# Side-chain substitutions in a nanobody against toxin RelE3

The site on toxin RelE3 poses a problem of mixed chemistry. A loop presents aromatic and aliphatic side chains alongside polar backbone groups, and charged residues lie on the neighboring helices and strands. A binder has to cover nonpolar surface while compensating the polar groups from which it displaces water.

Target sequence: MYRIVLTKRAEKSFTALPEDIQSRCGDILDELQYSFAPIRLDIIKLKGHTDTYRIRLGDWRIIYNVDKKNKLIIVYDILPRKTAYRGLKR

Starting nanobody (VHH) sequence: EVQLVESGGGLVQPGGSLTLSCAASGFTVSSAIMAWYRQAPGKKRELVAGVEDDGDISYMDSVKGRFTISRDNAKNSVYLQMNSLRAEDTAVYYCAAVRVSNLSKSYWGQGTLVTVSS

A model of the two together, with the target as the first chain:
């Protein structure tokens, strides 16, 4: 199983989320203990970043890094969709 | 075309055993994350057991010690051995996959019903 660690930035972002989004995020973090890429979640690998992934959660994105060797997942941040999609045309 | 075909569901008494099978085509199971999910009536779909591309296996706590997931690369298949079955294991069981080359596209079987009842 993976050990899940939030950065101080990710902890702050988590506590600022709406309560229903906090609950859903908590369920996602629980699922990450069993798989670095849970199949039912919408995940992409971020280009230009070593072993870094993004989960889509409604209007938010969970950014995390996976260290398979040490069975460690570091949640880097939880960002609004607008911040995560720079350069998108309307 | 990617396909996942489950088999092995049925009616079984409490304490009984069943083996679920998932035959995969259109990709190699060793290049994917494979899992069994289940959904009971009125409940959300939940992970039961998974195997990562590197062979790392995990189980949800309620099935640990009773269920065994295995992967057969030569047959391109995944199995779930279910022992000591309980009424709360009654659900539709789904084989699921995501290829490590494209984590944004998941594939799901049609499901196989497991009923645990006297």
């Amino acid at each position: 199983m993976y050990r899940i660690v939030l950065t101080k930035r990710a902890e702050k972002s988590f506590t600022a989320l709406p309560e229903d989004i906090q609950s859903r995020c908590g369920d996602i973090l629980d699922e990450l203990q069993y798989s670095f890429a849970p199949i039912r979640l919408d995940i992409i690998k971020l280009k230009g970043h070593t072993d870094t992934y993004r989960i889509r959660l409604g209007d938010w994105r969970i950014i995390y890094n996976v260290d398979k060797k040490n069975k460690l997942i570091i949640v880097y941040d939880i960002l609004p969709r607008k911040t995560a999609y720079r350069g998108l045309k309307r | 075309e990617v396909q996942l075909v489950e088999s092995g569901g049925g009616l079984v008494q409490p304490g009984g055993s069943l083996t679920l099978s998932c035959a995969a085509s259109g990709f190699t199971v060793s290049s994917a994350i494979m899992a069994w999910y289940r959904q009971a009536p009125g409940k959300k779909r939940e992970l039961v057991a998974g195997v990562e591309d590197d062979g790392d296996i995990s189980y949800m706590d309620s099935v640990k010690g009773r269920f065994t997931i295995s992967r057969d690369n030569a047959k391109n298949s995944v199995y779930l051995q279910m022992n000591s079955l309980r009424a709360e294991d009654t659900a539709v069981y789904y084989c699921a996959a995501v290829r490590v080359s494209n984590l944004s596209k998941s594939y799901w079987g049609q499901g196989t019903l497991v009923t645990v009842s006297s």

Residues are numbered sequentially along each chain, not by an antibody scheme. All structures and changes in binding described here are computed predictions, not measurements. Each mutant is made from, and compared with, the best design so far, called the template.

## 1. D56S and S104P

Of the template and the D56S/S104P mutant, the better predicted binder is the template, by far. In the template, CDR2 Asp56 forms a salt bridge with target Lys71, and CDR3 Ser104 pairs backbone to backbone with target Ile43. The mutant cannot be placed reliably, and this pair alone does not show which substitution is responsible.

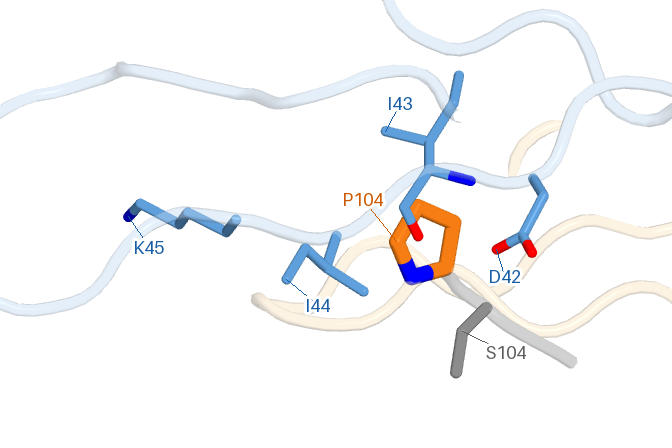
S104P overlaid on the template pose near target Asp42 to Lys45, with the old side chain gray, the new one orange and target residues blue. In every panel, a dashed line is a polar contact in that particular model; the text goes by what most predictions agree on, which may be fewer bonds.

## 2. S104P

With S104P alone, predicted binding drops sharply. Again no dependable pose emerges, so proline is sufficient for the loss. It lacks an amide hydrogen and restricts the backbone, which may keep CDR3 from lying against the target strand at Ile43.

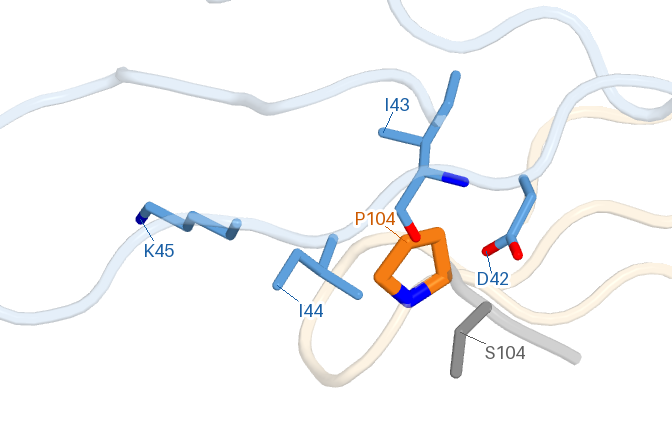
S104P overlaid on the template pose beside target Ile43 and Ile44.

## 3. S58Y and V98K

For the S58Y/V98K mutant, predicted affinity improves, and it becomes the template. In CDR2, Tyr58 packs against target Tyr34 and Ser35, giving up the serine's hydrogen bond to the Tyr34 backbone. In CDR3, Val98 touches only target Ile39, whereas Lys98 lies along Ala37, Pro38 and Ile39 and hydrogen-bonds to the backbone of Ile39 and Leu41.

Lysine plausibly suits this loop because its hydrocarbon stem can pack while its amine reaches carbonyl oxygens, although the two substitutions are not separated here. The gain comes despite lost contacts, including the salt bridge from binder Asp54 to target Lys68.

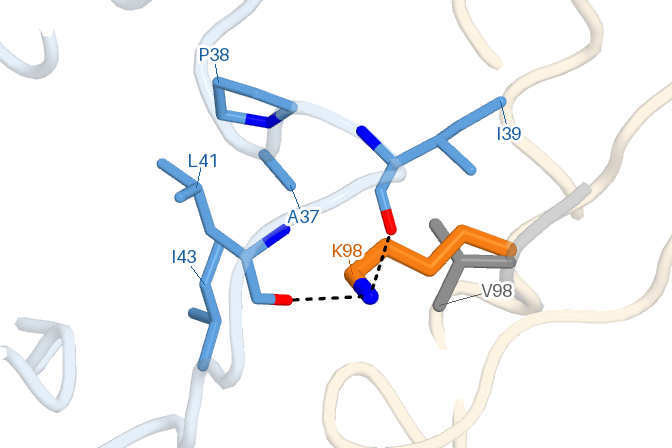
V98K with target Ala37, Pro38, Ile39 and Leu41.

## 4. S31K and L103V

When S31K and L103V are modeled, the complex is stabilized, and both are carried forward. CDR1 position 31 makes no lasting target contact with either side chain. In CDR3, Val103 keeps the leucine's contacts with target Ala37, Ile43 and Tyr53 and adds Ile44, while binder Val100 gains target Phe36. The shorter side chain may seat the loop more snugly, but a contribution from Lys31 cannot be excluded.

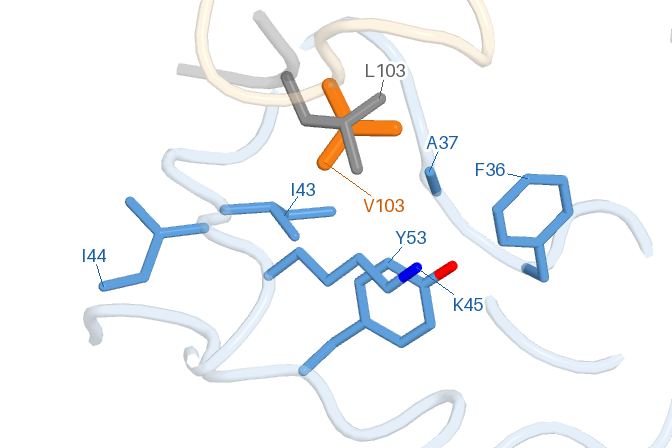
L103V with target Ala37, Ile43, Ile44 and Tyr53.

## 5. E52N and K98F

Between the template and the E52N/K98F mutant, the prediction strongly favors the template. There, CDR2 Glu52 hydrogen-bonds to target Ser35 and the Phe36 backbone, and binder Lys98 to the target Leu41 backbone. A phenyl ring cannot make the latter bond, but the mutant has no trustworthy pose and either substitution could contribute.

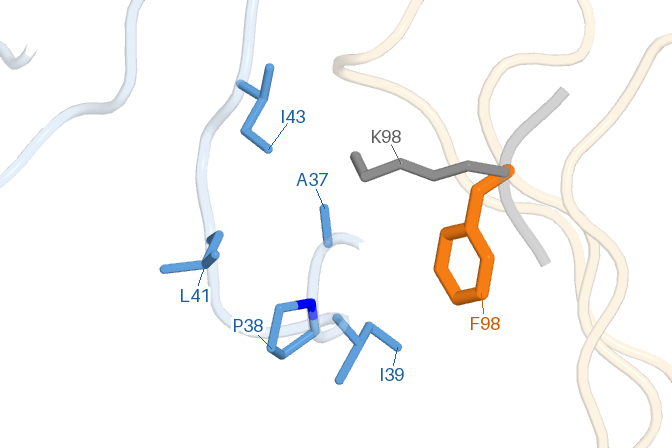
K98F with target Ala37, Pro38, Ile39 and Leu41.

## 6. V103E

With V103E, predicted binding falls steeply. Binder Val103 nestles among target Ala37, Ile43, Ile44 and Tyr53, whereas glutamate only grazes Ile44. The likely cause is the cost of stripping water from a carboxylate in a largely nonpolar patch.

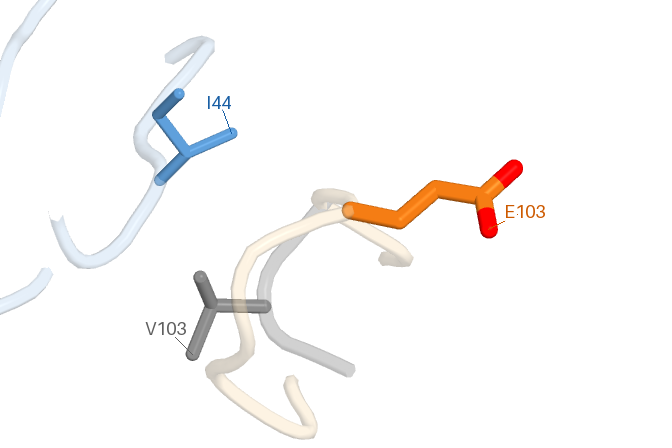
V103E near target Ile44, with the template overlaid on the mutant pose.

## 7. K98A and V103L

For the K98A/V103L mutant, computed affinity declines greatly. Binder Ala98 reaches only target Ile39, losing the lysine's wider packing and backbone hydrogen bond, and binder Leu103 gives up target Ile44. The backbone bond from binder Ser104 to target Ile43 returns but evidently does not compensate.

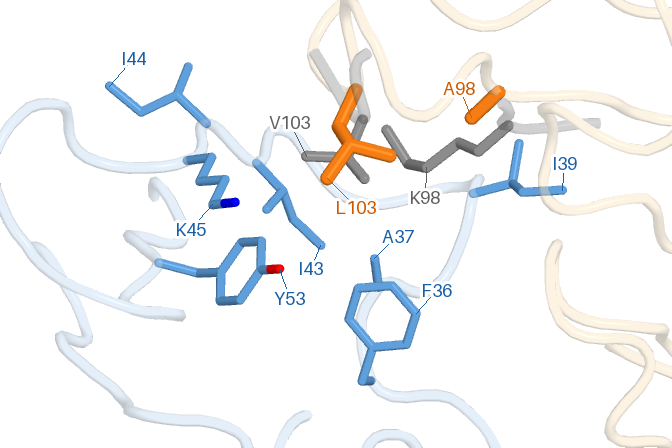
K98A and V103L with target Ala37, Ile39, Ile43 and Tyr53.

## 8. M34T and D56F

Modeling M34T with D56F leaves the complex about as stable as before, and the template is kept. CDR1 position 34 only brushes target Ile39 with either side chain. Binder Phe56 trades the salt bridge with target Lys71 for packing against target Met1, which suggests that this bridge is replaceable.

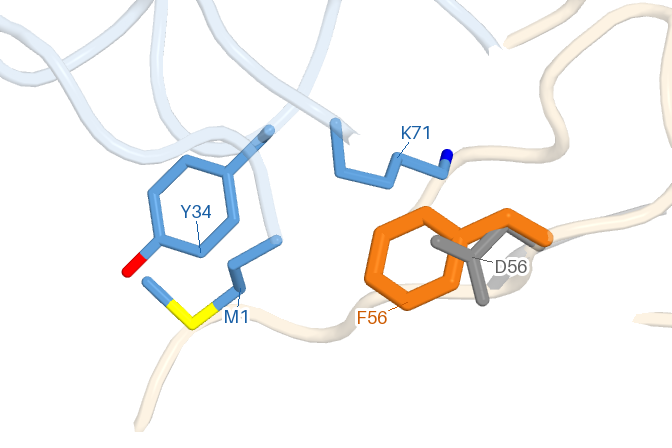
D56F with target Met1, Tyr34 and Lys71.

## 9. K98V and V103L

Of the template and the K98V/V103L mutant, the template is expected to bind far better. With these starting residues restored, binder position 98 touches only target Ile39, and position 103 exchanges target Ile43 and Ile44 for Phe36. Binder Lys31 and Tyr58 remain, so the CDR3 pair appears to matter in its own right.

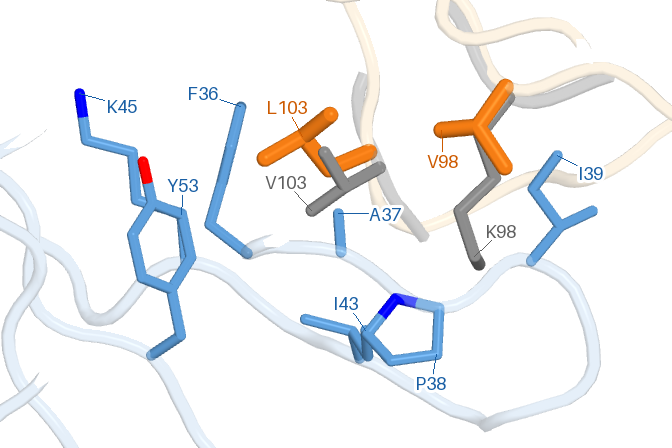
K98V and V103L with target Phe36, Ala37, Ile39 and Tyr53.

## 10. I33W and V103E

With I33W and V103E, modeled binding goes down markedly. In CDR1, Trp33 covers target Phe36, Ala37 and Ile39 as isoleucine does, while binder Glu103 retains only a glancing contact with target Ile43. V103E alone already causes a large loss, so the effect of tryptophan is unresolved.

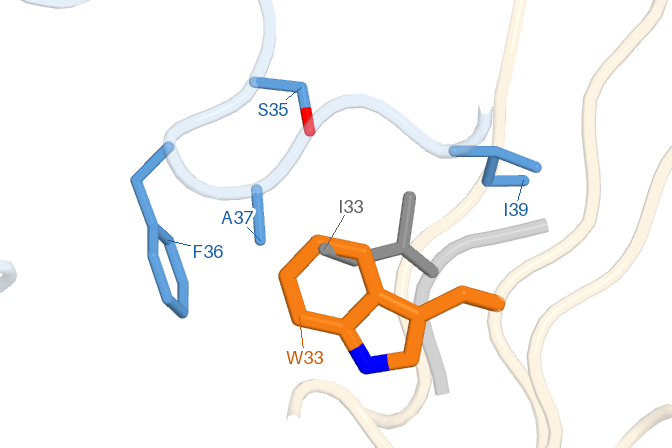
I33W with target Ser35, Phe36, Ala37 and Ile39.

## 11. K98I and V100W

For the K98I/V100W mutant, predicted affinity declines severely. Isoleucine removes the amine that bonds to the target Leu41 backbone, and tryptophan adds bulk where binder Val100 meets target Phe36. No reliable complex is obtained, so crowding remains a conjecture.

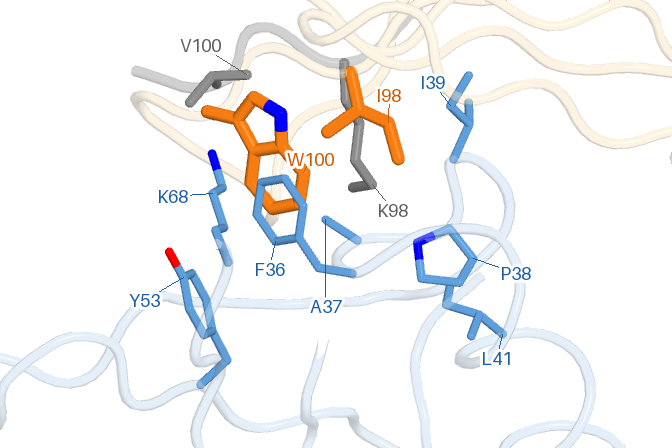
K98I and V100W overlaid on the template pose near target Phe36, Ile39 and Leu41.

## 12. K98R and V103L

When K98R and V103L are modeled, the complex is strongly destabilized. Binder Arg98 hydrogen-bonds to the target backbone at Ala37, Pro38, Ile39 and Leu41, but binder Leu103 holds only target Tyr53, and binder Val100 leaves target Phe36. The added bonds apparently fail to repay the lost packing, though arginine is not tested alone.

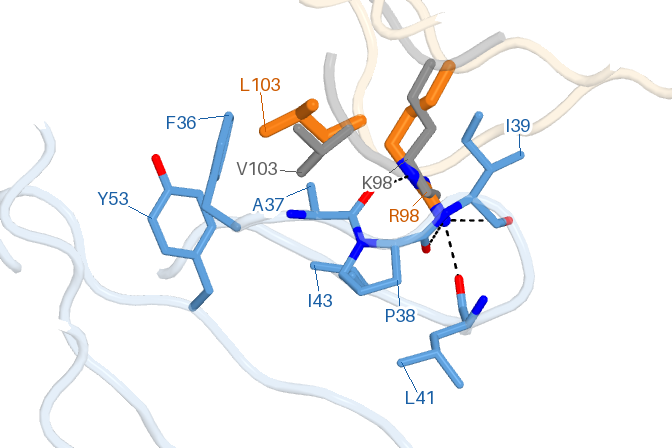
K98R and V103L with target Ala37, Pro38, Ile39, Leu41 and Tyr53.

## 13. D56Y

Of the template and the D56Y mutant, neither is clearly the better predicted binder, so the template stays. Binder Tyr56 replaces the salt bridge to target Lys71 with packing against that lysine and a hydrogen bond to the target Met1 backbone. As with phenylalanine, one kind of contact seems to stand in for another.

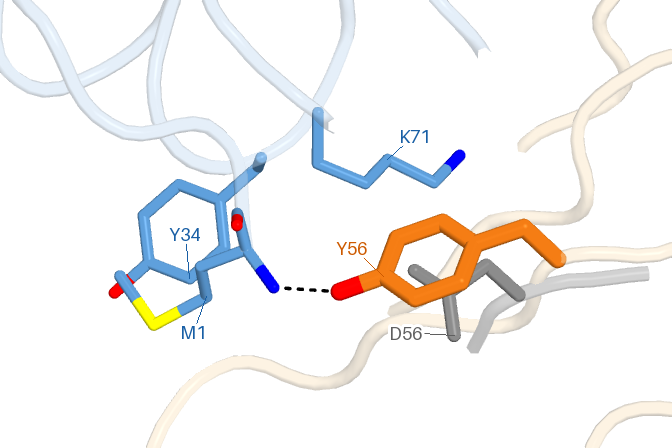
D56Y with target Met1, Tyr34 and Lys71.

## 14. V103L and S104A

With V103L and S104A, predicted binding goes down. Binder Ala104 pairs backbone to backbone with target Ile43, which the template's serine only skims. However, binder Leu103 lacks the contact with target Ile44, and binder Val100 loses target Phe36. Packing may outweigh the backbone bond, but neither substitution is isolated.

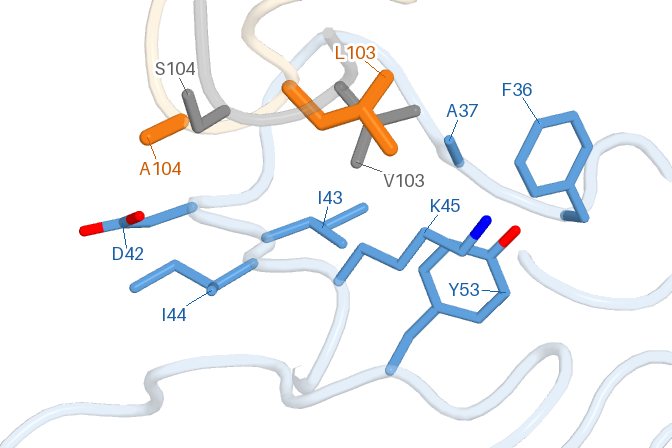
V103L and S104A with target Ala37, Ile43, Ile44 and Tyr53.

## 15. K98M

For the K98M mutant, expected affinity declines sharply. No credible pose is found. Methionine resembles lysine in length and flexibility but lacks its charged amine, which suggests that packing along target Ala37 to Ile39 is insufficient without the charge or the hydrogen bond to Leu41.

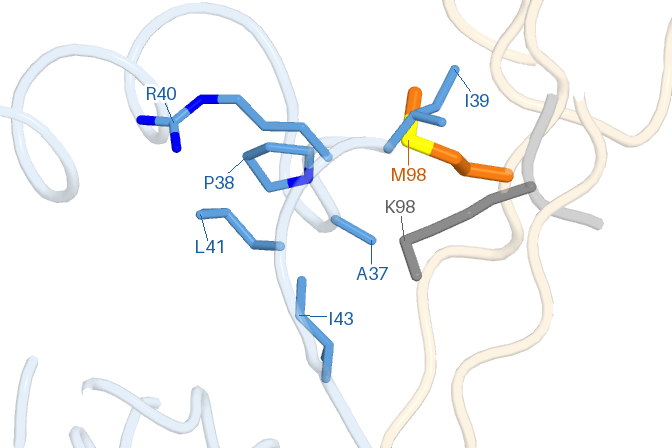
K98M overlaid on the template pose near target Ala37 to Leu41.

## 16. I33N and S104W

With I33N and S104W, the modeled complex is greatly destabilized. In the template, Ile33 rests on target Phe36, Ala37 and Ile39, and binder Ser104 lightly touches target Ile43 and Ile44. An indole may be too large beside that strand, but the mutant's placement is too uncertain to show this.

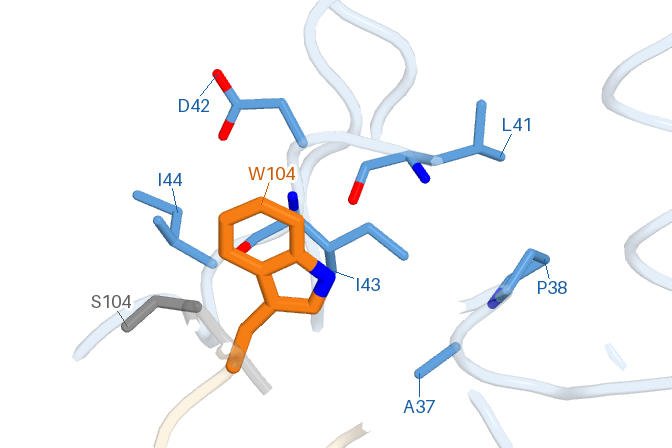
S104W overlaid on the template pose near target Asp42, Ile43 and Ile44.

## 17. K98I

Between the template and the K98I mutant, the template is by far the better predicted binder. The mutant has no well-defined pose, even without V100W. Branched, nonpolar isoleucine cannot reproduce the lysine's bond to the target Leu41 backbone, which supports the inference drawn from methionine.

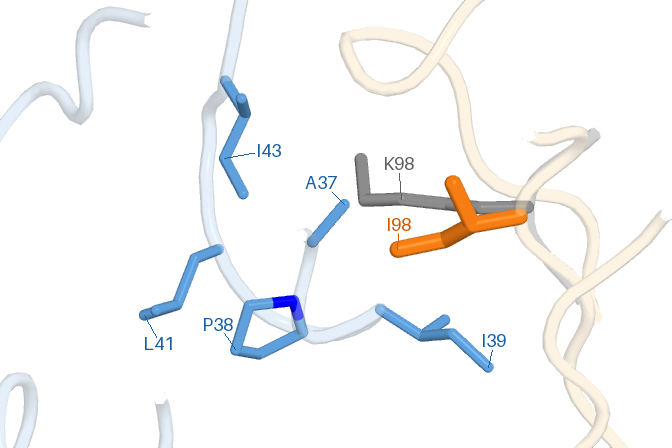
K98I overlaid on the template pose near target Ala37, Pro38, Ile39 and Leu41.

## 18. I33N

With I33N alone, predicted binding goes up, and the mutant becomes the template. Binder Asn33 exchanges packing against target Phe36, Ala37 and Ile39 for a hydrogen bond to target Ser35. A small amide may suit this polar point on the loop better than a hydrocarbon does. The result also implicates S104W in the loss seen for mutant 16.

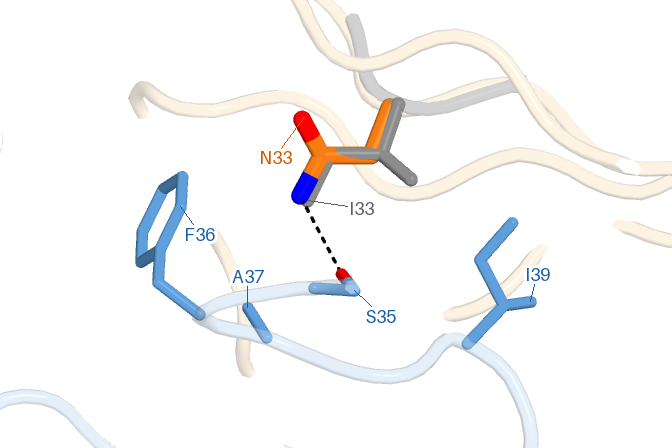
I33N with target Ser35, Phe36, Ala37 and Ile39.

## 19. V100L and S104Y

For the V100L/S104Y mutant, computed affinity declines steeply. Binder Leu100 keeps the valine's contact with target Phe36, and binder Tyr104 spreads over target Phe36, Ala37, Lys45 and Tyr53, well beyond the serine's reach. Meanwhile binder Val103 loses target Ala37 and Ile43, so the ring may win its contacts by displacing its neighbor, although V100L could also contribute.

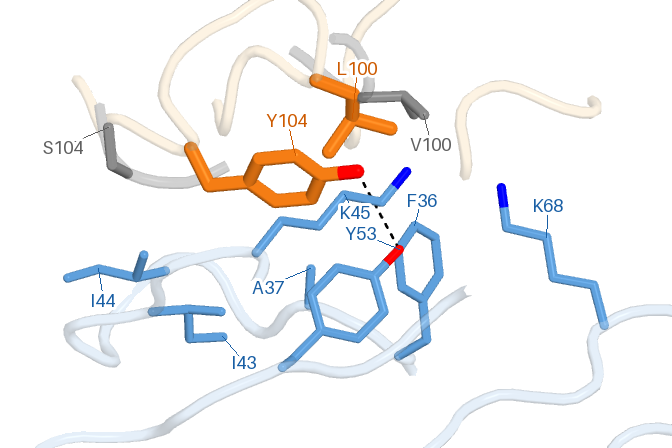
V100L and S104Y with target Phe36, Ala37, Lys45 and Tyr53.

## Final design and target preferences

The best design is mutant 18, which carries S31K, I33N, S58Y, V98K and L103V. It is predicted to bind far better than the starting nanobody, and its interface is modeled with confidence.

Final sequence: EVQLVESGGGLVQPGGSLTLSCAASGFTVSKANMAWYRQAPGKKRELVAGVEDDGDIYYMDSVKGRFTISRDNAKNSVYLQMNSLRAEDTAVYYCAAKRVSNVSKSYWGQGTLVTVSS

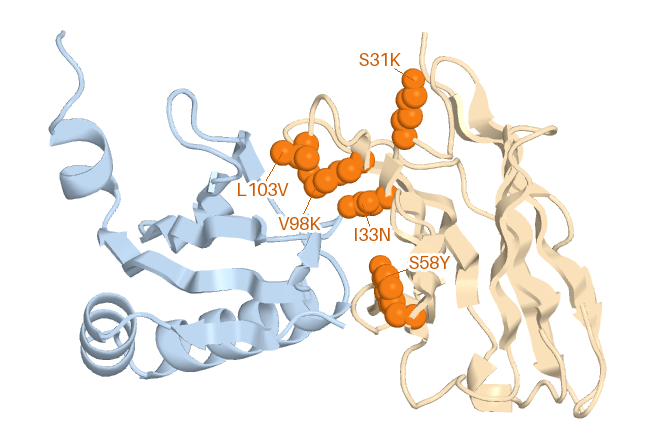
The final complex, with the target pale blue, the binder pale orange and side chains that differ from the start as orange spheres.

The predictions favor a CDR3 that combines backbone recognition with compact packing. Binder Lys98 runs along target Ala37 to Ile39 and bonds to the Leu41 backbone, while binder Val103 fits among target Ala37, Ile43, Ile44 and Tyr53. Around this core, binder Asn33 and Glu52 provide polar partners for target Ser35, binder Tyr58 lies against target Tyr34, and binder Val100 meets target Phe36. The untested framework residues Tyr37 and Trp108 cover target Arg40. Binder position 56 is permissive, accepting aspartate or an aromatic ring.

The predictions disfavor nonpolar replacements for Lys98, a carboxylate at 103 and proline at 104. On the evidence of paired substitutions, they also argue against leucine at 103 and large aromatics at 104, where a small serine serves well. New contacts that come at the expense of the packing at position 103 are not expected to strengthen binding.